Interviewer: The target is a TPM domain-containing protein from Qipengyuania, possibly a single domain of it: MRRLSHIVYGPLVFGAALVGCLDQSQADPAPVAVEESRPAPSVELLGPVSDHANLLTPAAEQAIAQKLIDLEKATGHQMVVVTVGSLKGREIADYTTDLGNAWGIGRAGVDDGVILLVAPNERRVRIAVGYGLEEVLPDEFCSAVIQDSILPHFRQDDYLAGIAAGTDALVGRLRKQS

The starting design is a 73-residue minibinder: QRPKSDFELFEEWLERSRRGGEAALQALDVSEEEKERYREALARSRYDPNAYYYLYMFSRAYRARQRQRRRRQ

Backbone model:
Amino acid sequence: MRRLSHIVYGPLVFGAALVGCLDQSQADPAPVAVEESRPAPSVELLGPVSDHANLLTPAAEQAIAQKLIDLEKATGHQMVVVTVGSLKGREIADYTTDLGNAWGIGRAGVDDGVILLVAPNERRVRIAVGYGLEEVLPDEFCSAVIQDSILPHFRQDDYLAGIAAGTDALVGRLRKQS
Amino acid sequence: QRPKSDFELFEEWLERSRRGGEAALQALDVSEEEKERYREALARSRYDPNAYYYLYMFSRAYRARQRQRRRRQ
């Protein structure tokens, strides 16, 4: 969620201090109403595809975005693709996790989010998978997607083809296993 | 009576947002920067899946926040 995202506050964390105005229900105690605070995301959420490194043509971006929307409509699982110009010296695993939390990727309580993050300048790629999808997208499958579907294209400087191939492999698995 | 899906709730939100125009946008409890991003996404939402999905995520987050506020009151 953008600046818009960190002010409109679903399951999100804001950079501001938590503010609660506590009240109690008559029949059952109301949950303590504490405003959850989230760190600001490192980059804006632009949609299912957030291409901040400019690796995709507009047509490819739209096609991939549509596949990800269709996946979520069919399965409930939320997958996003993100490209960044810089990890700013952070480990890609931490960067990706913090981004997914800031954006609220996946359904609360289901934990069915997936993030494909590409950092071309650091030459790194990561697939982050929510707990609810660990059996569907186990580490060995995600590693194989990176090694066999993504990296061969990246080694030829074809980031678009690698992103498209990785997306198709993940979407295909999620549709079949869901 | 099945509960509405997130996408069904969003399509209702989107219809109201389009019908209400600038006045509906200005009524949102968000910053001017966020209103501008919303306006830009709304203009492209019929043909840009990223813009459509951005509004979907906005709507989901906004509705959740408003439910949280009602529980506090």

How does it sit?

Designer: Mainly on its fourth helix, where P49, N50, Y53, Y56, M57 and R60 face a target helix and neighbouring strands and loops. F7, from the binder's first helix, rests against target E72 and K73. None of these binders has been made or tested, so all structures and outcomes are computed.

Interviewer: On helix 4, binder R65 grazes target I7. Should we expect R65K to improve binding?

Designer: No, expect no meaningful change. The pose shifts and lysine finds no lasting partner, suggesting that the contact is peripheral. The starting design remains the running best.

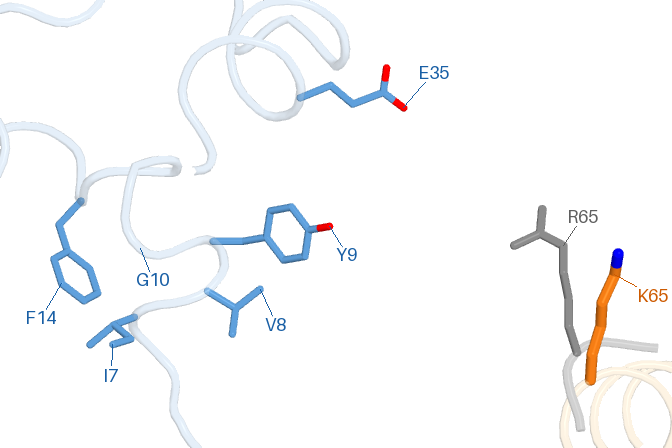
R65K near target I7 and E35, with the old side chain gray, the new one orange and target residues blue. Dashes in these pictures mark polar contacts in a single prediction; the description keeps to bonds found in a majority of the models.

Interviewer: Binder P49, early in helix 4, lies against target Q62, A65 and Q66. True or false: P49Y strengthens predicted binding.

Designer: True, and this mutant becomes the running best. Tyrosine touches target P48, Q62 and A65 and hydrogen-bonds to E61. Its reach may outweigh the hydrogen bonds that binder N50 and Y53 lose as the pose shifts.

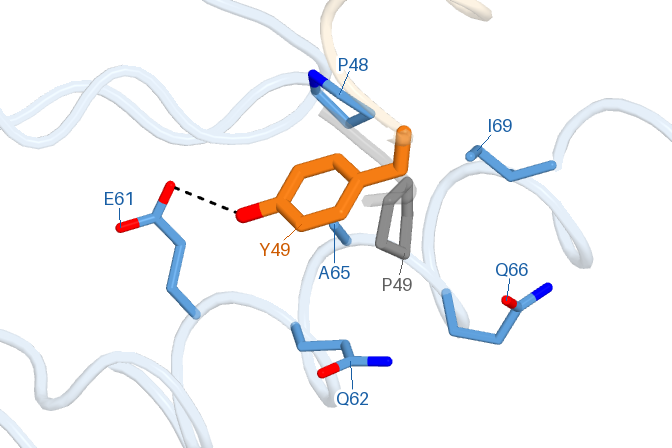
P49Y beside target P48, E61, Q62 and A65.

Interviewer: Binder Y53 touches target G47, P48 and I69 and hydrogen-bonds to Q78. Binder R60 pairs with target E72 and bonds to Q78 and the G104 backbone. With the new tyrosine also replaced, how does Y49K+Y53H+R60N change affinity?

Designer: It probably lowers it sharply, with no reliable bound arrangement predicted. Losing aromatic surface and arginine's reach could both matter, but their effects cannot be separated.

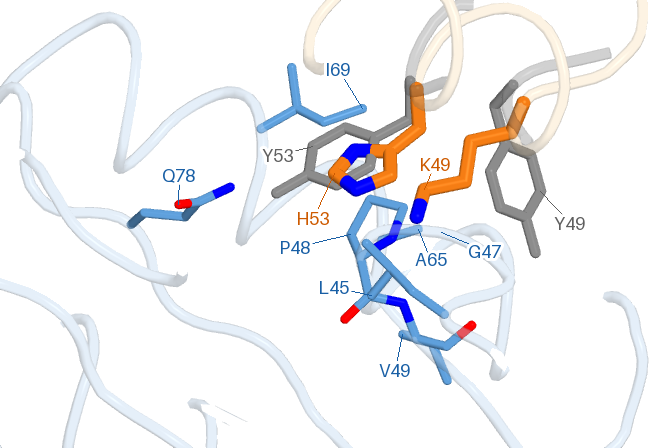
Y49K and Y53H laid onto the earlier pose, near target P48, I69 and Q78.

Interviewer: On helix 4, binder N50 touches target L46, while A61 has no steady partner. Is N50Q+A61R a weaker or stronger binder?

Designer: Stronger, by prediction, and both edits join the running best. Q50 keeps target L46 and adds a hydrogen bond to E61. R61 bonds to the target's W103 backbone, though it lies near the like-charged R38. Either new bond could explain the gain.

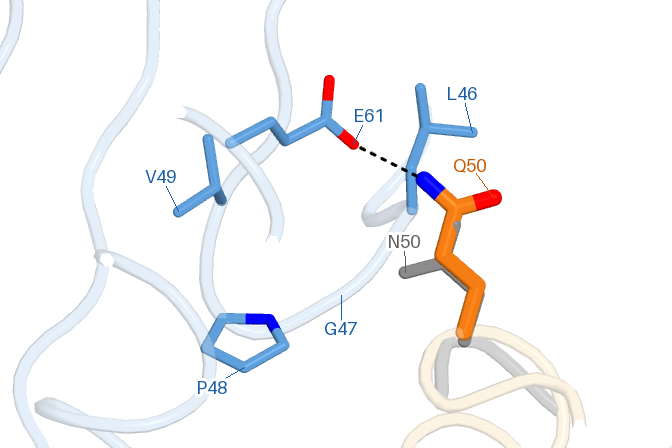
N50Q beside target L46 and E61.

Interviewer: Binder S45, on helix 3, has no steady contact, while Y49 and Y53 still bond to target E61 and Q78, respectively. Should we expect improvement from S45A+Y49P+Y53F?

Designer: Yes, improvement is expected, and all three carry forward. F53 nestles among target L45, G47, P48, I69, Q78 and V80, proline regains its original contacts, and A45 stays off the interface. In the shifted pose, binder Q50 gains a bond to the target's V49 backbone, while R61 loses its backbone bond. Phenylalanine may suit this largely nonpolar patch, though no edit is isolated.

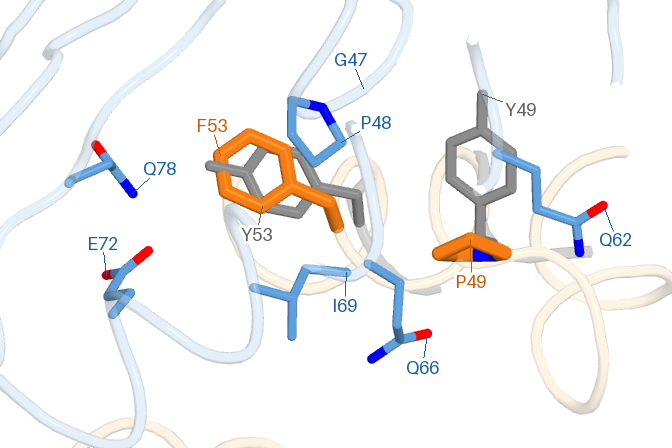
Y53F and Y49P among target P48, Q62, I69 and Q78.

Interviewer: Binder Y52, on helix 4, leans on target I69. True or false: Y52K strengthens predicted binding.

Designer: False; modelled binding weakens. Lysine makes no lasting contact and the pose moves. The ring probably covers the hydrophobic isoleucine better than a flexible, charged chain can.

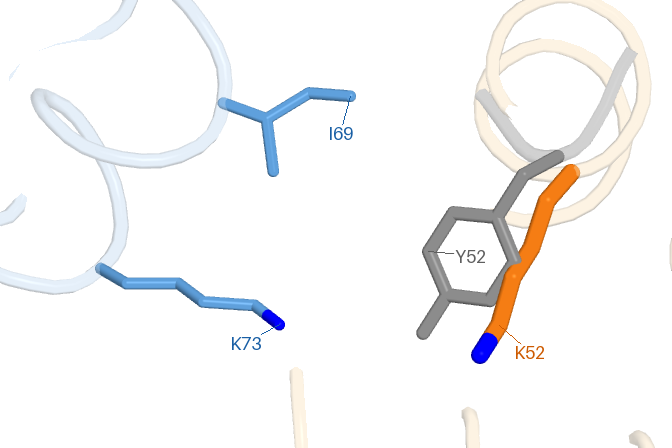
Y52K beside target I69 and K73.

Interviewer: Binder M57 rests on target L45 and Q78, and R65 now brushes target E35. How does M57F+R65H change affinity?

Designer: A steep fall is predicted, with no dependable pose. Since position 65 tolerates lysine, I suspect a rigid ring fits poorly in methionine's place, but histidine could contribute.

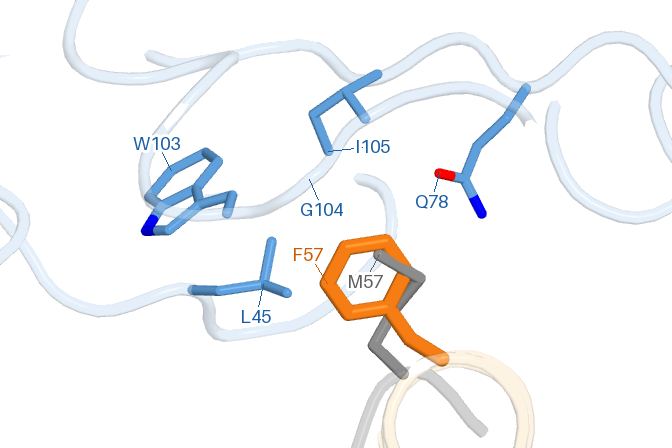
M57F near target L45, Q78 and W103.

Interviewer: Binder D6, on helix 1, skims target R107, while L55 and R72 on helix 4 have no steady target partners. Is D6A+L55A+R72G weaker or stronger?

Designer: Much weaker, the prediction suggests, and no convincing complex emerges. The interface contacts don't explain this. The edits might disturb the binder's own fold.

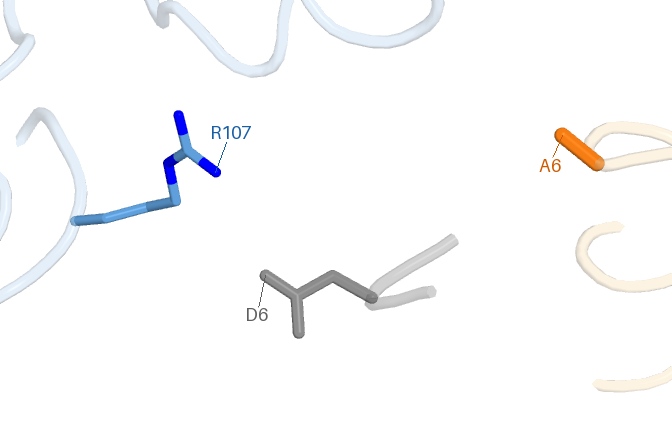
D6A laid onto the earlier pose, beside target R107.

Interviewer: Binder F7 touches target E72 and K73, Q50 bonds to target E61 and the V49 backbone, and Y56 bonds to target E72. Should we expect F7M+Q50M+Y56R to help?

Designer: No, expect a decline. M7 keeps the same neighbours and R56 forms a salt bridge with target E72. M50 touches target L46 and G47 but lacks glutamine's hydrogen-bonding amide, one plausible cause of the loss.

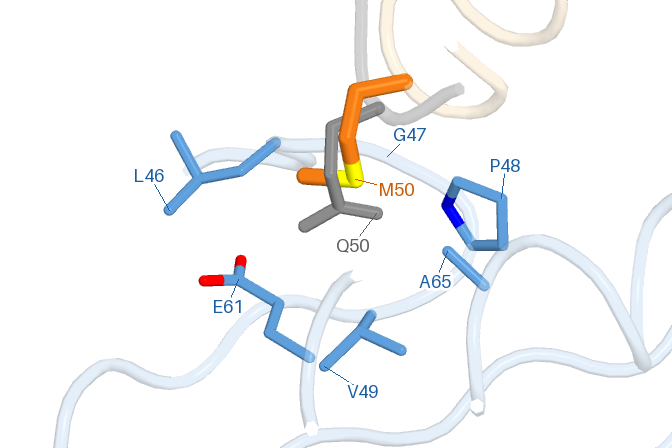
Q50M near target L46, G47, V49 and E61.

Interviewer: Binder F7 and Q50 hold those same contacts, and R60 bonds to target Q78 and the G104 and G106 backbones. True or false: F7R+Q50V+R60L strengthens predicted binding.

Designer: False; expect far weaker binding, without a trustworthy pose. Valine and leucine side chains cannot supply those hydrogen bonds, and R7 might be repelled by target K73.

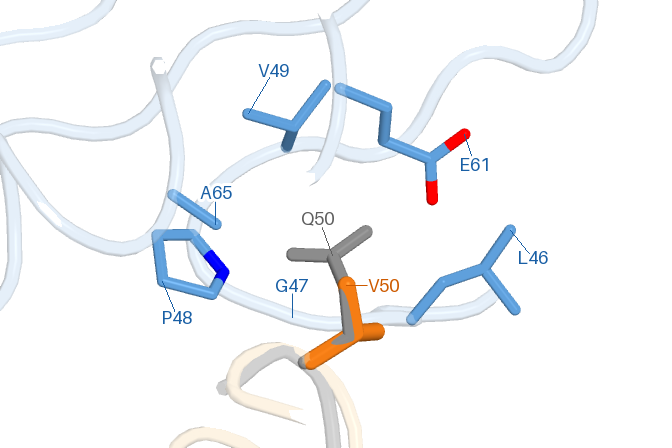
Q50V laid onto the earlier pose, near target V49 and E61.

Interviewer: Take binder F7 and Q50 again, along with F53 in its patch around target P48 and I69. How does F7H+Q50S+F53Y change affinity?

Designer: Predicted affinity drops greatly. H7 retains target E72 and K73, but S50 bonds only to the target's L46 backbone. Y53 bonds to target Q78 and loses I69. Serine's short reach and the added tyrosine hydroxyl may both spoil the fit.

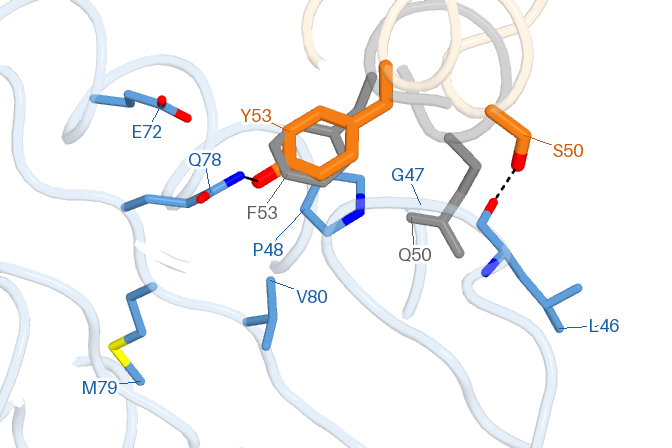
F53Y and Q50S among target L46, P48, Q78 and V80.

Interviewer: Q50A+F53L+R65A replaces the binder's amide at target E61, its ring at P48 and its glancing contact with E35. Is that mutant weaker or stronger?

Designer: Far weaker, as computed, and its placement is uncertain. Alanine removes the amide's bonds, and leucine probably cannot reproduce the ring's broad, flat contact.

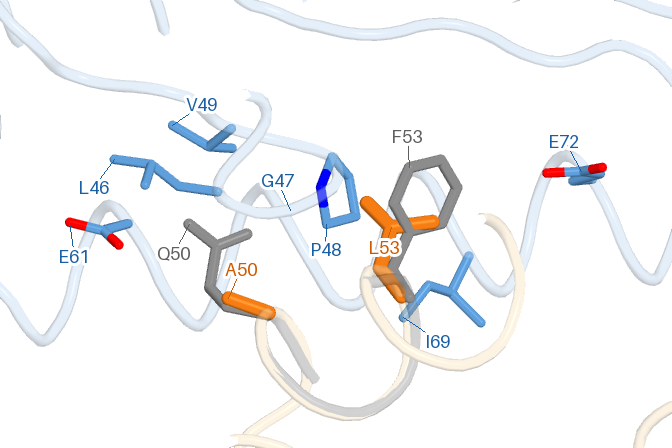
F53L and Q50A laid onto the earlier pose, near target P48, E61 and I69.

Interviewer: Binder E40, on helix 3, has no lasting contact, while F53 reaches target L45 and V80. Should we expect improvement from E40Q+F53Y?

Designer: No, expect a decline. Q40 stays off the interface. As the pose shifts, Y53 hydrogen-bonds to target E72 and Q78 but leaves L45 and V80. The hydroxyl seems to draw the ring toward polar partners at the expense of nonpolar packing, although E40Q may play a part.

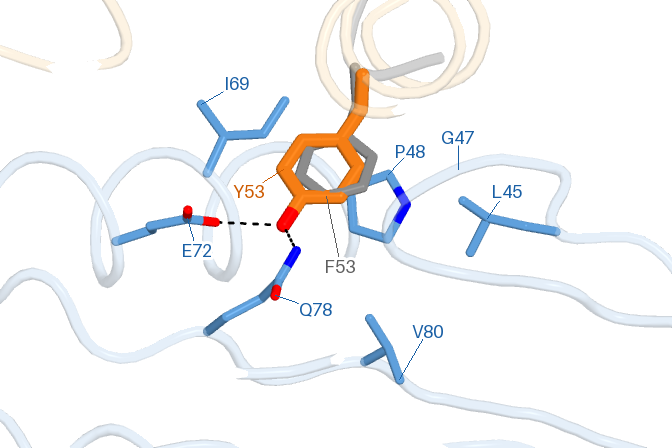
F53Y among target L45, E72, Q78 and V80.

Interviewer: Binder Y47, in a loop, makes a backbone hydrogen bond with target Q62. True or false: Y47S strengthens predicted binding.

Designer: False; modelled binding is essentially unchanged, and the running best stands. Serine only brushes target Q62, while binder F7 picks up target I69. The ring at 47 apparently contributes little.

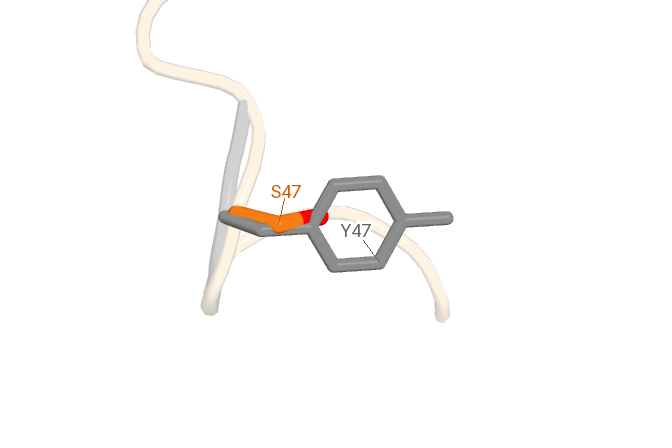
Y47S on the binder, with no target residue near enough to draw.

Interviewer: Binder F53 lies against target L45, P48, I69 and V80, among others. How does F53D alone change affinity?

Designer: It is predicted to lower it drastically, leaving no credible pose. Aspartate removes the ring and would put a charge among nonpolar groups, where shedding its water is probably costly.

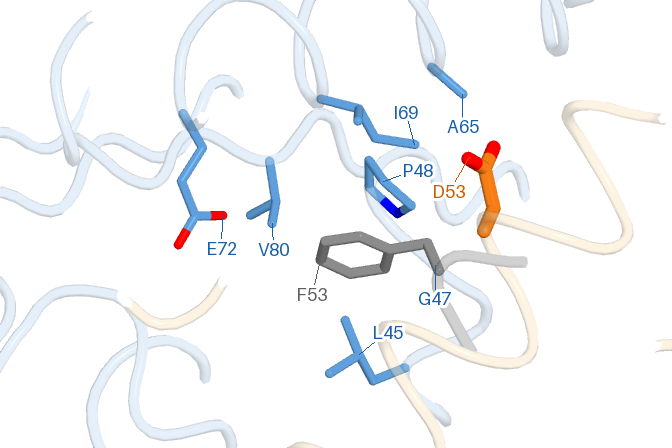
F53D among target L45, P48, I69 and V80.

Interviewer: Binder Y56 bonds to target E72, M57 touches target L45 and Q78, and R60 reaches target Q78 and the G104 loop. Is Y56N+M57I+R60N a weaker or stronger partner?

Designer: Much weaker, it appears from the prediction, with no well-defined complex. The asparagines may be too short for those bonds, and branched isoleucine may fit less readily than methionine.

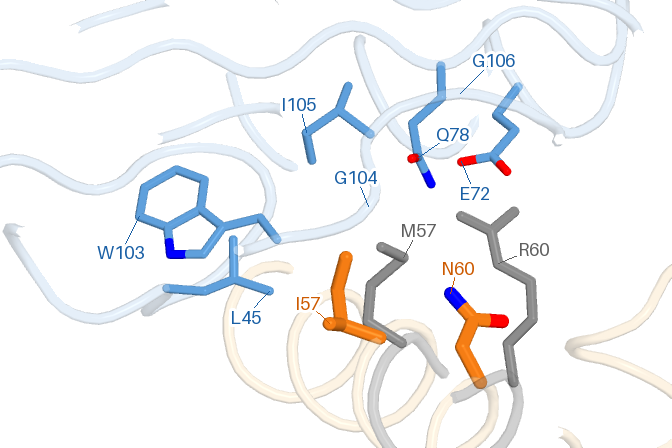
R60N and M57I laid onto the earlier pose, near target L45, Q78 and G104.

Interviewer: Binder Q50 still bonds to target E61 and V49, M57 meets target L45 and Q78, and R71, late in helix 4, lacks a steady partner. Should we expect Q50E+M57F+R71S to improve things?

Designer: No, expect a large decline and no reliable placement. Glutamate would face the negative target E61 without glutamine's hydrogen-bond donor. M57F also appears in another sharply declining mutant, so either could be responsible.

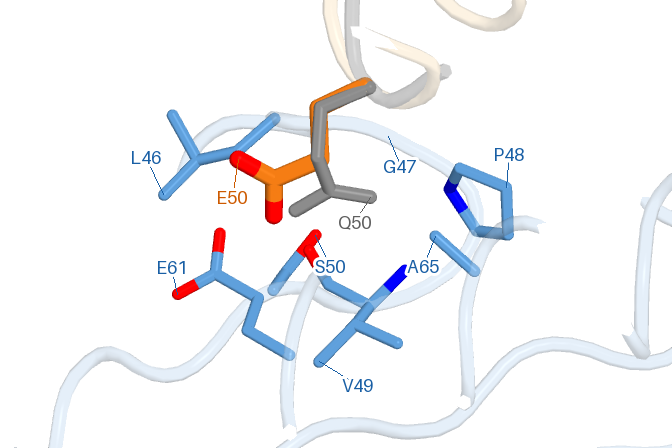
Q50E laid onto the earlier pose, near target V49 and E61.

Interviewer: Which design comes out best overall?

Designer: The one carrying S45A+N50Q+Y53F+A61R, with proline restored at 49. It is predicted to bind far better than the start: QRPKSDFELFEEWLERSRRGGEAALQALDVSEEEKERYREALARARYDPQAYFYLYMFSRRYRARQRQRRRRQ

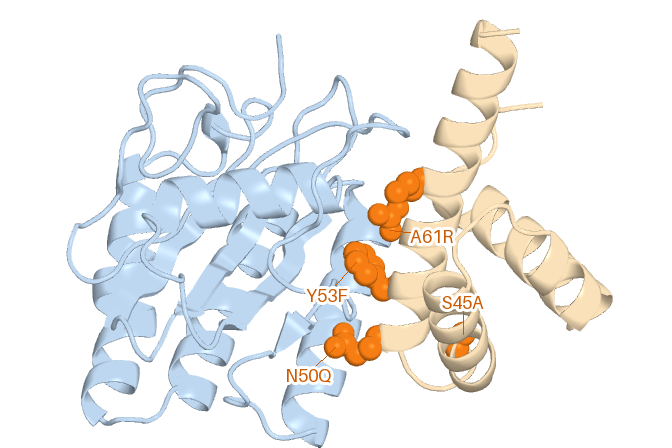
The final complex, with the target pale blue, the binder pale orange and side chains that differ from the start as orange spheres.

Interviewer: What does this target want from a binder?

Designer: The predictions favor a helix with a nonpolar centre flanked by long hydrogen-bonding side chains. At binder position 53, they favor phenylalanine against target L45, P48, I69 and V80. At 50, they favor glutamine, reaching target E61 and the V49 backbone, and at 52, a ring covering target I69.

They also support keeping flexible M57 against target L45, long R60 reaching the target's G104 loop, and F7 and Y56 beside target E72, though that evidence comes only from combined edits. Proline and tyrosine at 49 each feature in an improved mutant, and Y47S and R65K make little difference.

They argue against aspartate at 53 and lysine at 52 and, less directly, against a hydroxyl at 53, losing the amide at 50, a ring at 57 or a shorter chain at 60. Even binder residues with little target contact cannot be assumed free to change.